The target is the sulfur carrier subunit of molybdopterin synthase from a Chloroflexota bacterium, possibly just one domain of it.

Target sequence: MSTKIKIPTPLRRHTNGLSTIEIAANENVRDTLCTLTAQYPTIGERLFDSRGQVKSHINIFLNNEDIRFLNGLETNVQDGDTVALLPALAGG

The starting binder, a nanobody of 113 residues: DVQLQASGGGSVQAGGSLRLSCVASQNLSPYSDRGWYRQVPGSQRERVALIFLESKTYAGSVEGRFTISRDNAKNSIYLQMNNLKPEDSAVYYCRAVTTREYWGQGTQVTVSS

Backbone model:
């Protein structure tokens, strides 16, 4: 059981150049990103501030829906879901 | 890979306190999700507390009474439970998310009225 994470071009230097990472099934978006940071330790600093908030230059989508319109990092993730990390546009 | 060892449960009268401990067999990523969950037989497991970086989150039913903390030098996660109520009786599990989700074996908490 797994979830895919899509990595935007500016972050691929932290994932050995990979654009898609397969992650073990997790309860929610936060857990999925935690697992990514365990496999690719340098990407965590690019995703989270010290308070555990997503940095403002990253948008996160679950199956093409922006998680800000769902439950944020608590948004449930199911087997076969795709989590996309995208650069925020226009000063996001 | 990672083993989580939970301890500190027991029997206590209502209004009492307990402190749960959970020791990981190795260092956890700074970005690892850490938490405590509880389960009463016949019910689904529920999250009680979460610590993620400097953020702490609690279930509404325990807010103000329970405190999650960690000691990274000891690879440990704690749950301080104050003003315990009979409805807090459950098996408590620690959880950490690293390369995948890991669970402790559980520790029973029983609160008598």
């Amino acid at each position: 059981m797994s979830t895919k994470i899509k990595i935007p071009t500016p972050l691929r230097r932290h994932t050995n150049g990979l654009s898609t990472i397969e992650i073990a099934a997790n309860e929610n978006v936060r857990d999925t990103l935690c697992t990514l940071t365990a496999q690719y330790p340098t990407i965590g600093e690019r995703l989270f501030d010290s308070r555990g908030q997503v940095k403002s230059h990253i948008n996160i989508f679950l199956n093409n829906e922006d998680i800000r319109f769902l439950n944020g990092l608590e948004t449930n993730v199911q087997d076969g879901d795709t989590v996309a990390l995208l650069p925020a546009l226009a000063g996001g | 890979d990672v083993q989580l060892q939970a301890s500190g449960g027991g029997s206590v009268q209502a209004g009492g306190s307990l402190r749960l401990s959970c020791v990981a067999s190795q260092n956890l990523s700074p970005y690892s999700d850490r938490g405590w969950y509880r389960q009463v037989p016949g019910s689904q497991r529920e999250r009680v507390a979460l610590i993620f970086l400097e953020s702490k989150t609690y279930a509404g039913s325990v807010e103000g009474r329970f405190t999650i903390s960690r000691d990274n030098a000891k690879n440990s996660i704690y749950l301080q439970m104050n003003n315990l109520k009979p409805e807090d009786s459950a098996v408590y599990y620690c959880r950490a998310v690293t390369t995948r989700e890991y669970w402790g074996q559980g520790t029973q908490v029983t609160v008598s009225s």

Residues are numbered sequentially along each chain, not by an antibody scheme. The site centers on a helical stretch of the target running from R30 to Q39, with loop residues F48 to G52 alongside and charged E27 and E74 at the edges. All the structures and binding changes described here are computed, and none is measured.

Each step mutates the best design so far, called the template, and is compared with it.

## Step 1: L53N and R100Q

Binder L53, in CDR2, rests against target S50 and G52, while R100, in CDR3, only grazes target T35. Together the mutations are predicted to destabilize the complex severely, and no reliable binding geometry emerges. Putting a polar amide in place of a leucine that covers the target loop is a plausible cause, though the effects cannot be separated. The template stays.

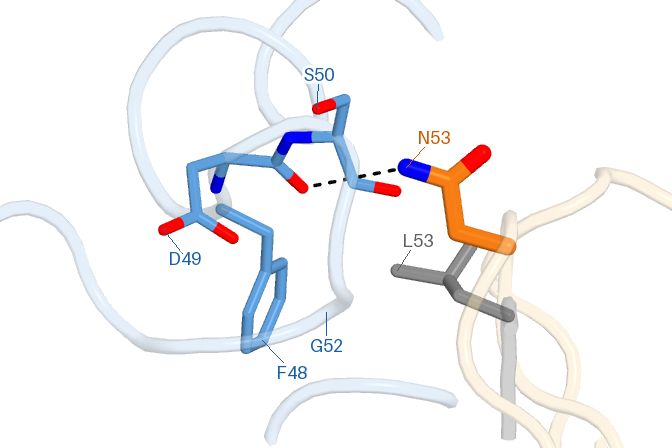
L53N near target F48, D49, S50 and G52, with the old side chain gray, the new one orange and target residues blue. Each close-up shows one of several predicted models, with close polar atoms joined by dashes; the discussion ignores those that don't recur across predictions.

## Step 2: Y31H and L50E

Binder Y31, in CDR1, lies against target T37, G44 and F48 and hydrogen-bonds to the backbone of E45. Binder L50, in CDR2, brushes target R30 and E74. A large destabilization is predicted, with the binder's placement left uncertain, so the pair is dropped. Histidine is shorter than tyrosine and may be unable to span the same contacts.

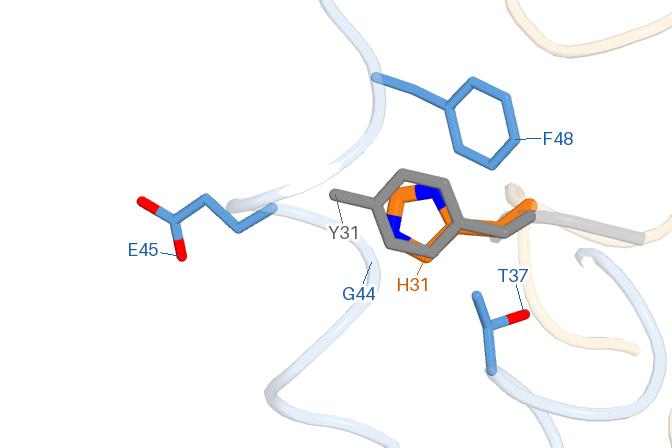
Y31H, overlaid on the template's pose, with target T37, G44, E45 and F48.

## Step 3: F52E and E54L

Both positions are in CDR2. Binder F52 contacts target R30, C34, F48 and G52, and binder E54 lies against target S50, sharing a backbone-to-backbone hydrogen bond with it. The variant is predicted to destabilize the complex greatly and is discarded. Its pose is unreliable, but burying a carboxylate where a ring meets a cysteine and a phenylalanine is likely to be costly.

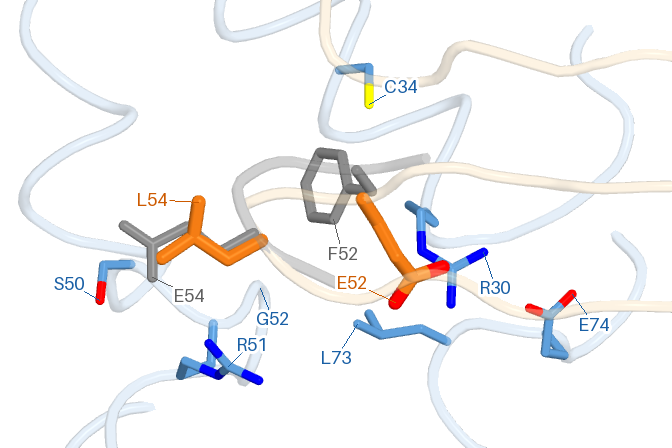
F52E and E54L, overlaid on the template's pose, near target R30, C34, S50, G52 and E74.

## Step 4: F52M and E54Q

The same binder positions change: F52 with its four target neighbors, and E54 beside target S50. These mutations are also predicted to destabilize the complex sharply, leaving no trustworthy pose and no new template. Methionine is hydrophobic, so the site may need the flat, rigid shape of phenylalanine as well. Both this step and the last remove the charge of E54, which could also matter.

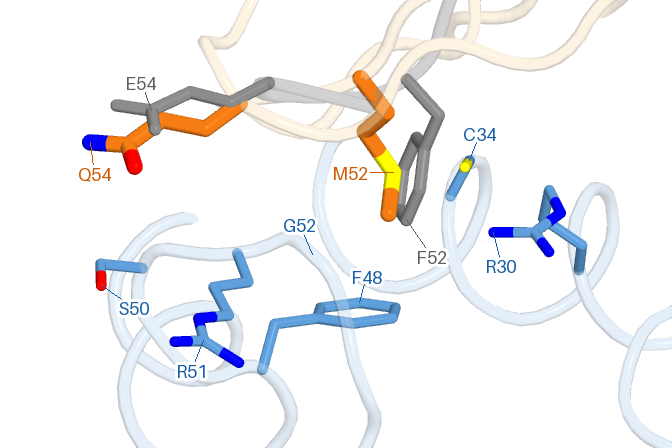
F52M and E54Q with target R30, C34, F48, S50, R51 and G52.

## Step 5: Y31L and T99F

Binder Y31 supplies both close packing and the hydrogen bond to target E45. T99, in CDR3, lightly touches target A24, T35 and A38. The prediction is a much less stable complex with no well-defined arrangement, and the template is retained. Leucine has neither the ring nor the hydroxyl of tyrosine, and phenylalanine may be too bulky at 99.

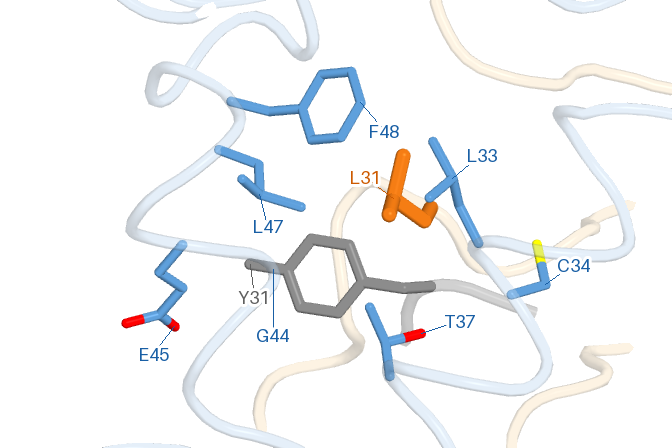
Y31L among target residues including T37, G44, E45 and F48.

## Step 6: Y31N and F52N

These mutations replace the two binder rings that both touch target F48 and between them reach R30, C34 and T37. Heavy destabilization is predicted, and the binder finds no convincing position. Two small amides probably leave much of this surface uncovered. Neither is kept.

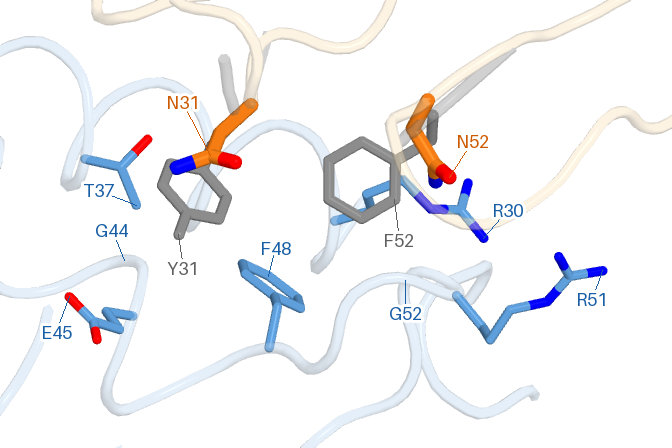
Y31N and F52N, overlaid on the template's pose, near target R30, T37, G44, E45, F48 and G52.

## Step 7: L50R and R95A

Binder L50 sits at the edge of contact with target R30 and E74, and R95, in CDR3, forms salt bridges with target E27 and D31. The pair is predicted to destabilize the complex drastically and is rejected. With no dependable pose, two explanations remain open: alanine cannot make the salt bridges, and the new arginine may repel target R30.

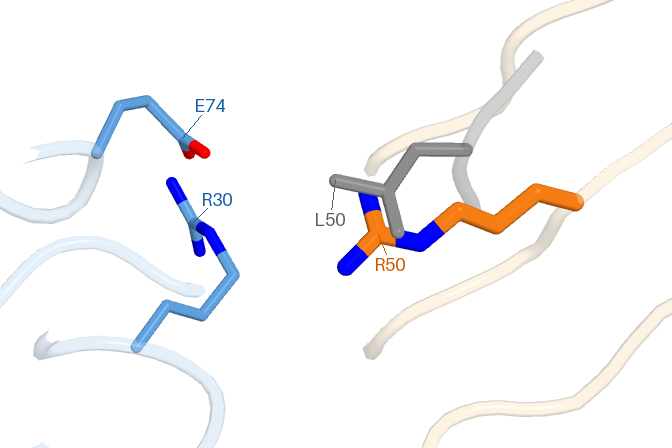
L50R with target R30 and E74.

## Step 8: E54W and R100E

Binder E54 pairs its backbone with that of target S50, and binder R100 skims target T35. The complex is predicted to be strongly destabilized, with an unresolved binding mode, so the template stands. Tryptophan might crowd the loop, and the charge reversal brings an acid toward an already acidic part of the target. Neither idea can be checked from contacts.

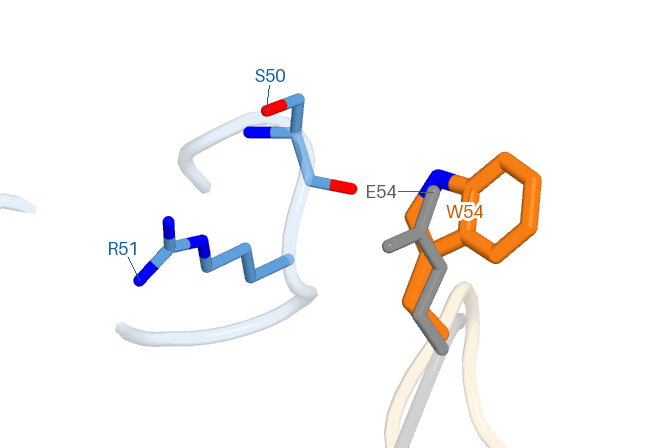
E54W with target S50 and R51.

## Step 9: T57I and T98A

Binder T57, in CDR2, has no consistent target contact. T98, in CDR3, hydrogen-bonds through its backbone to target T35. This pair is predicted to stabilize the complex, and it becomes the new template.

A98 keeps the hydrogen bond, which needs no threonine side chain. I57 comes just within reach of target R30 and E74, and binder S55 gains a hydrogen bond to the backbone of target R51. CDR2 may be seated a little better, but neither mutation can be credited alone.

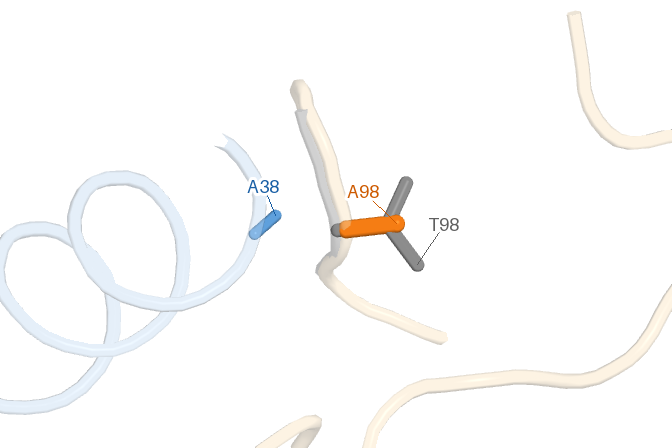
T98A with target A38.

## Step 10: S55R and T99N

Binder S55, in CDR2, makes that hydrogen bond to target R51, while binder T99 is loosely near target A24, T35 and A38. The mutations are predicted to destabilize the complex and are not carried forward.

R55 only brushes target R51 and Q53, and N99 adds nothing. Binder D33 trades its packing against target R30 for a salt bridge, and binder L53 loses a contact with target F48 that the template has. Losing the serine's hydrogen bond is a likely contributor.

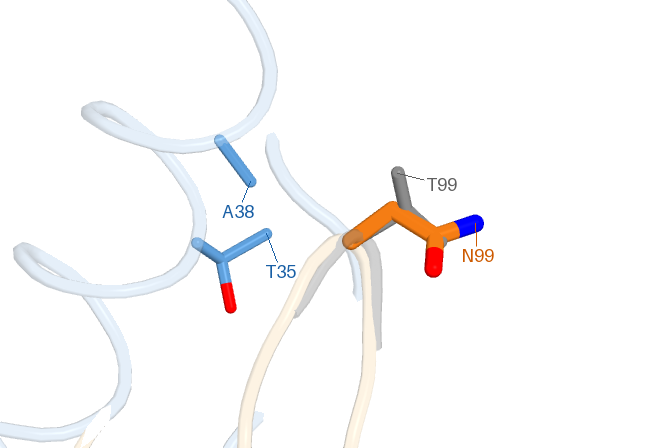
T99N with target T35 and A38.

## Step 11: L50D and R100K

In the current template, binder L50 leans on target R30, and R100 still grazes target T35. A less stable complex is predicted, so the template is unchanged.

K100 behaves like the arginine. Binder D50 and D33 both form salt bridges with target R30, but D33 stops packing against R30 and C34, and binder S55 loses its hydrogen bond. Charged groups are costly to strip of water, and the new ion pairs apparently do not repay the lost contacts.

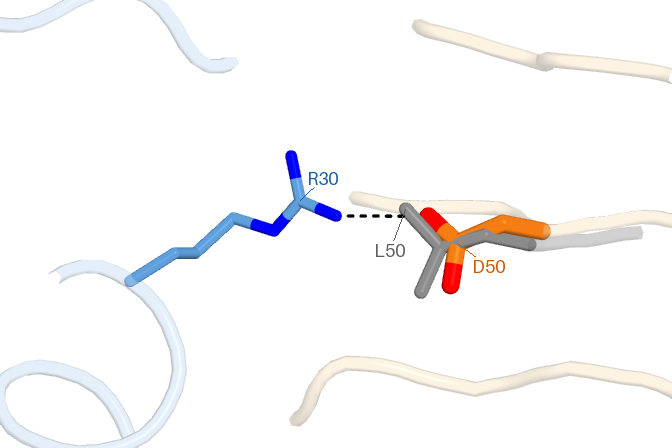
L50D with target R30.

## Step 12: R95Y and A98H

Binder R95 now has a salt bridge with target D31 alone, and A98 makes the backbone hydrogen bond to target T35. The variant is predicted to destabilize the complex by a wide margin and is set aside. No credible pose results. Tyrosine cannot supply the positive charge, and histidine may be too large so close to the helix.

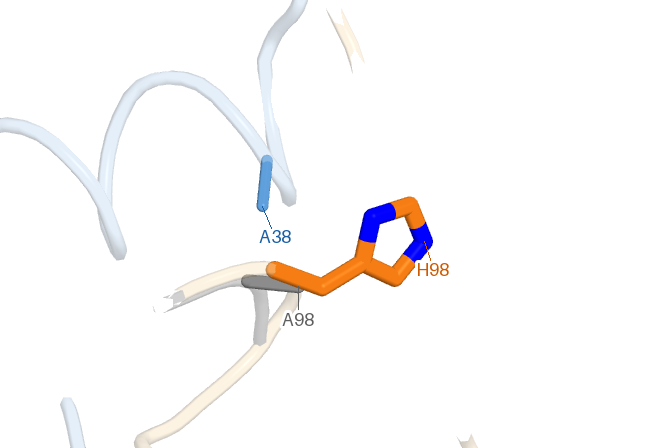
A98H, overlaid on the template's pose, with target A38.

## Step 13: L53Y and T99I

Binder L53 contacts target F48 and G52, and binder T99 remains only lightly engaged near target A38. These mutations are predicted to destabilize the complex greatly and are dropped.

I99 settles against target A38, and Y53 spreads along target D49 through G52. However, position 53 no longer contacts F48, and binder E54 loses both its packing and its backbone hydrogen bond with target S50. The larger ring may be pushing the two loops out of register.

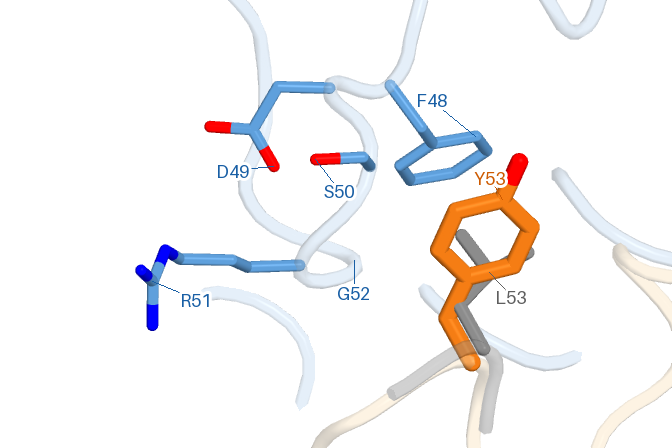
L53Y with target F48, D49, S50, R51 and G52.

## Step 14: D33N and L53Y

Binder D33, in CDR1, touches target R30 and C34 and sits near the like charge of target D31. L53 again starts against target F48 and G52. Severe destabilization is predicted, and the template holds.

N33 keeps the packing and hydrogen-bonds to target D31, which looks favorable locally. Y53 covers target S50 to G52, and binder E54 again loses its hold on S50. The same loss with two different partner mutations points to L53Y as the likely cause.

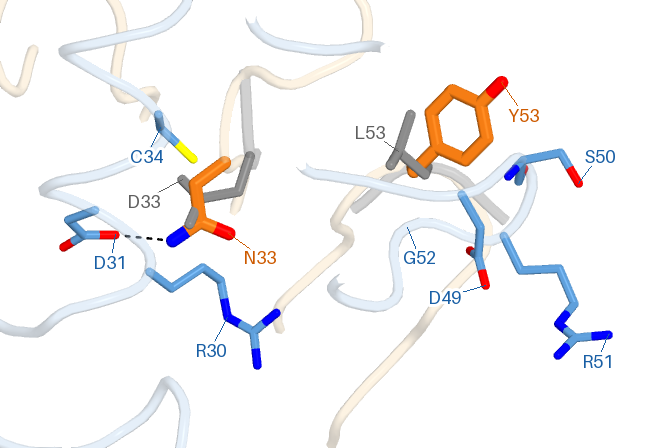
L53Y and D33N near target R30, D31, C34 and D49 through G52.

## Step 15: D33S and T99L

Binder D33 lies against target R30 and C34, close to acidic D31, and binder T99 makes only glancing contact with target A24, T35 and A38. The complex is predicted to be stabilized, and both mutations enter the template.

S33 touches its target neighbors only lightly, L99 lies against target A38 and Q39, and binder R95 regains its salt bridge with target E27. Relief of charge repulsion and added hydrophobic contact are both plausible reasons, with their shares unknown.

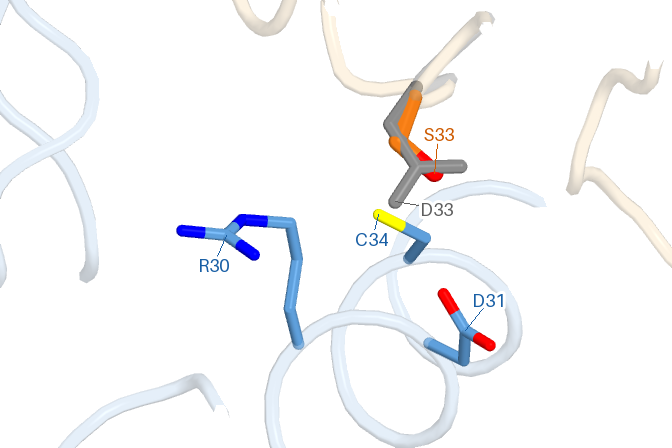
D33S with target R30, D31 and C34.

## Step 16: L99I and E101T

Binder L99 rests on target A38 and Q39, while E101, also in CDR3, has no steady partner. The pair is predicted to leave stability essentially unchanged, so the template is kept.

I99 makes the same contacts as leucine, and T101 just reaches target N26. Either aliphatic side chain seems to serve at 99, which further implicates L53Y in step 13.

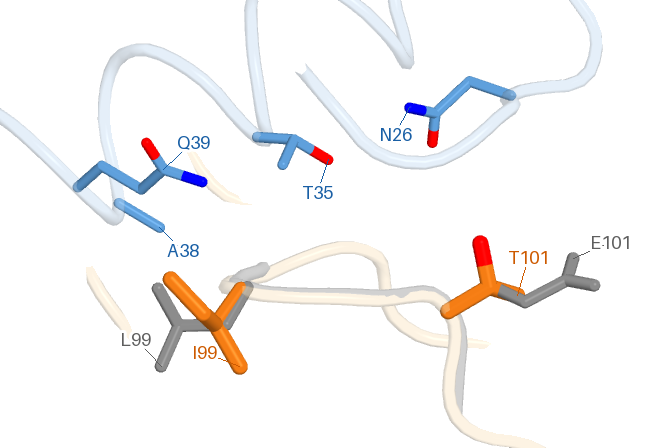
L99I and E101T with target N26, T35, A38 and Q39.

## Step 17: S33Q and V97L

Binder S33 is in light contact with target R30, D31 and C34, and V97, in CDR3, fits against D31 and C34. The mutations are predicted to destabilize the complex substantially and are rejected.

Q33 hydrogen-bonds to target D31 and contacts C34, while L97 keeps only D31. Binder Y31 loses target F48, and binder L50 and F52 both lose target R30. Two larger side chains at the center probably wedge the surfaces apart.

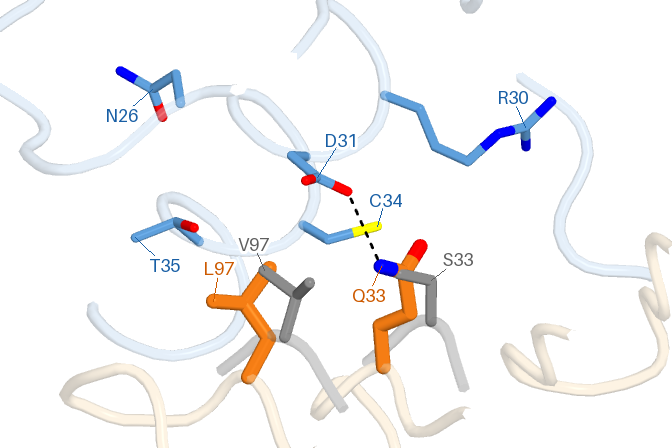
V97L and S33Q with target N26, R30, D31, C34 and T35.

## Step 18: Y31G and F52Y

Binder Y31 covers target T37, G44, E45 and F48 and retains its hydrogen bond, while binder F52 meets target R30, C34, F48 and G52. A far less stable complex is predicted, with no clear docking position, and the pair is discarded. Glycine removes an entire anchoring side chain, so this says little about whether a hydroxyl fits at 52.

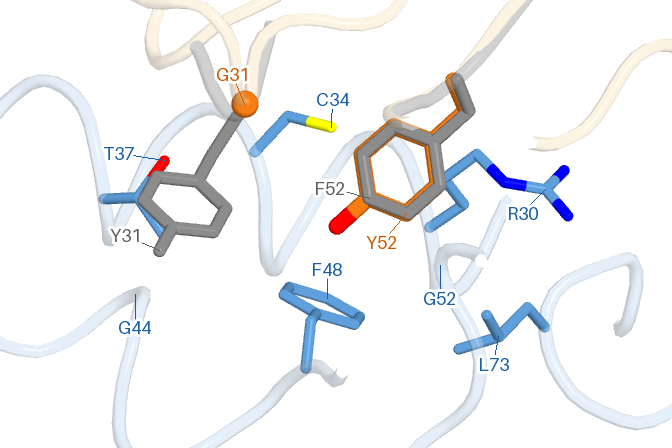
F52Y and Y31G, overlaid on the template's pose, near target R30, C34, T37, G44, F48 and G52.

## Step 19: S29G and R95I

Binder S29, in CDR1, skims target T37, and binder R95 bridges target E27 and D31. This variant is predicted to destabilize the complex strongly, and its pose is unreliable, so the template stays. Glycine may loosen the loop, but losing the arginine's charge is the likelier cause, as it also fits the results with alanine and tyrosine at 95.

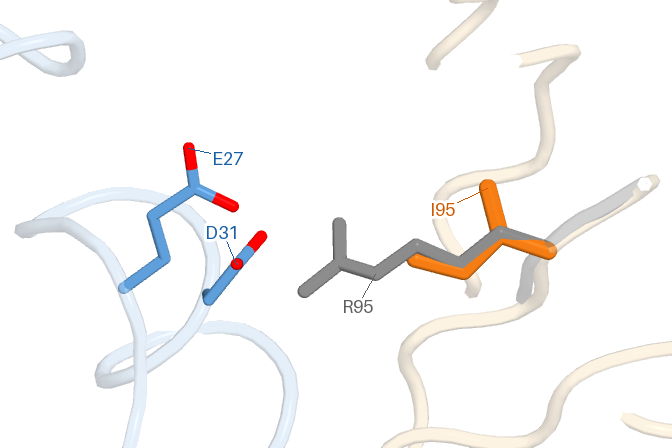
R95I, overlaid on the template's pose, with target E27 and D31.

## The best design

The best design is the template from step 15, carrying D33S, T57I, T98A and T99L. It is predicted to form a far more stable complex than the starting nanobody, with a confidently modelled interface.

Final sequence: DVQLQASGGGSVQAGGSLRLSCVASQNLSPYSSRGWYRQVPGSQRERVALIFLESKIYAGSVEGRFTISRDNAKNSIYLQMNNLKPEDSAVYYCRAVALREYWGQGTQVTVSS

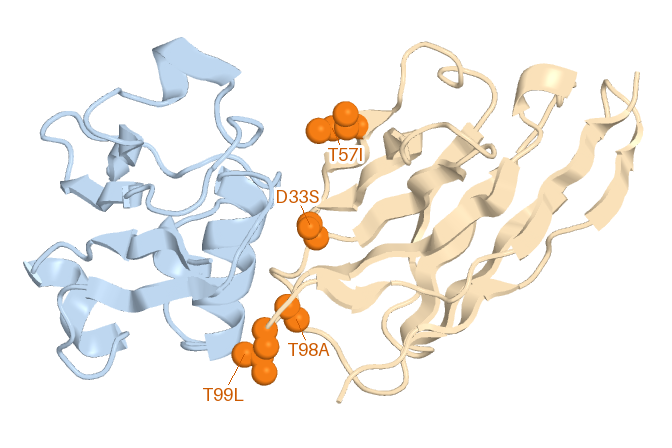
The final complex, with the target pale blue, the binder pale orange and side chains that differ from the start as orange spheres.

## What this target wants

Because mutations come in pairs, the lessons for single positions are inferences. The predictions favor two aromatic anchors around target F48: tyrosine at binder 31, which also hydrogen-bonds to the target E45 backbone, and phenylalanine at 52, which reaches target R30 and C34. They also favor arginine at binder 95, facing target E27 and D31. Every variant that replaces one of these three is predicted to be much less stable.

Along the target's F48 to G52 loop, the favored binder has L53 for a close fit, E54 pairing backbones with target S50, and S55 hydrogen-bonding to the R51 backbone. Against the helix, it has L50 on target R30, a small neutral serine at 33, and compact V97 and A98, the latter keeping a backbone hydrogen bond to target T35. Leucine or isoleucine at 99 covers target A38 and Q39. At the edge, framework R47 forms a salt bridge with target E74, and I57 has no firm contact.

The predictions argue against tyrosine at binder 53, against enlarging 33 and 97 together, and against buying a new salt bridge or hydrogen bond at the cost of the packing around it.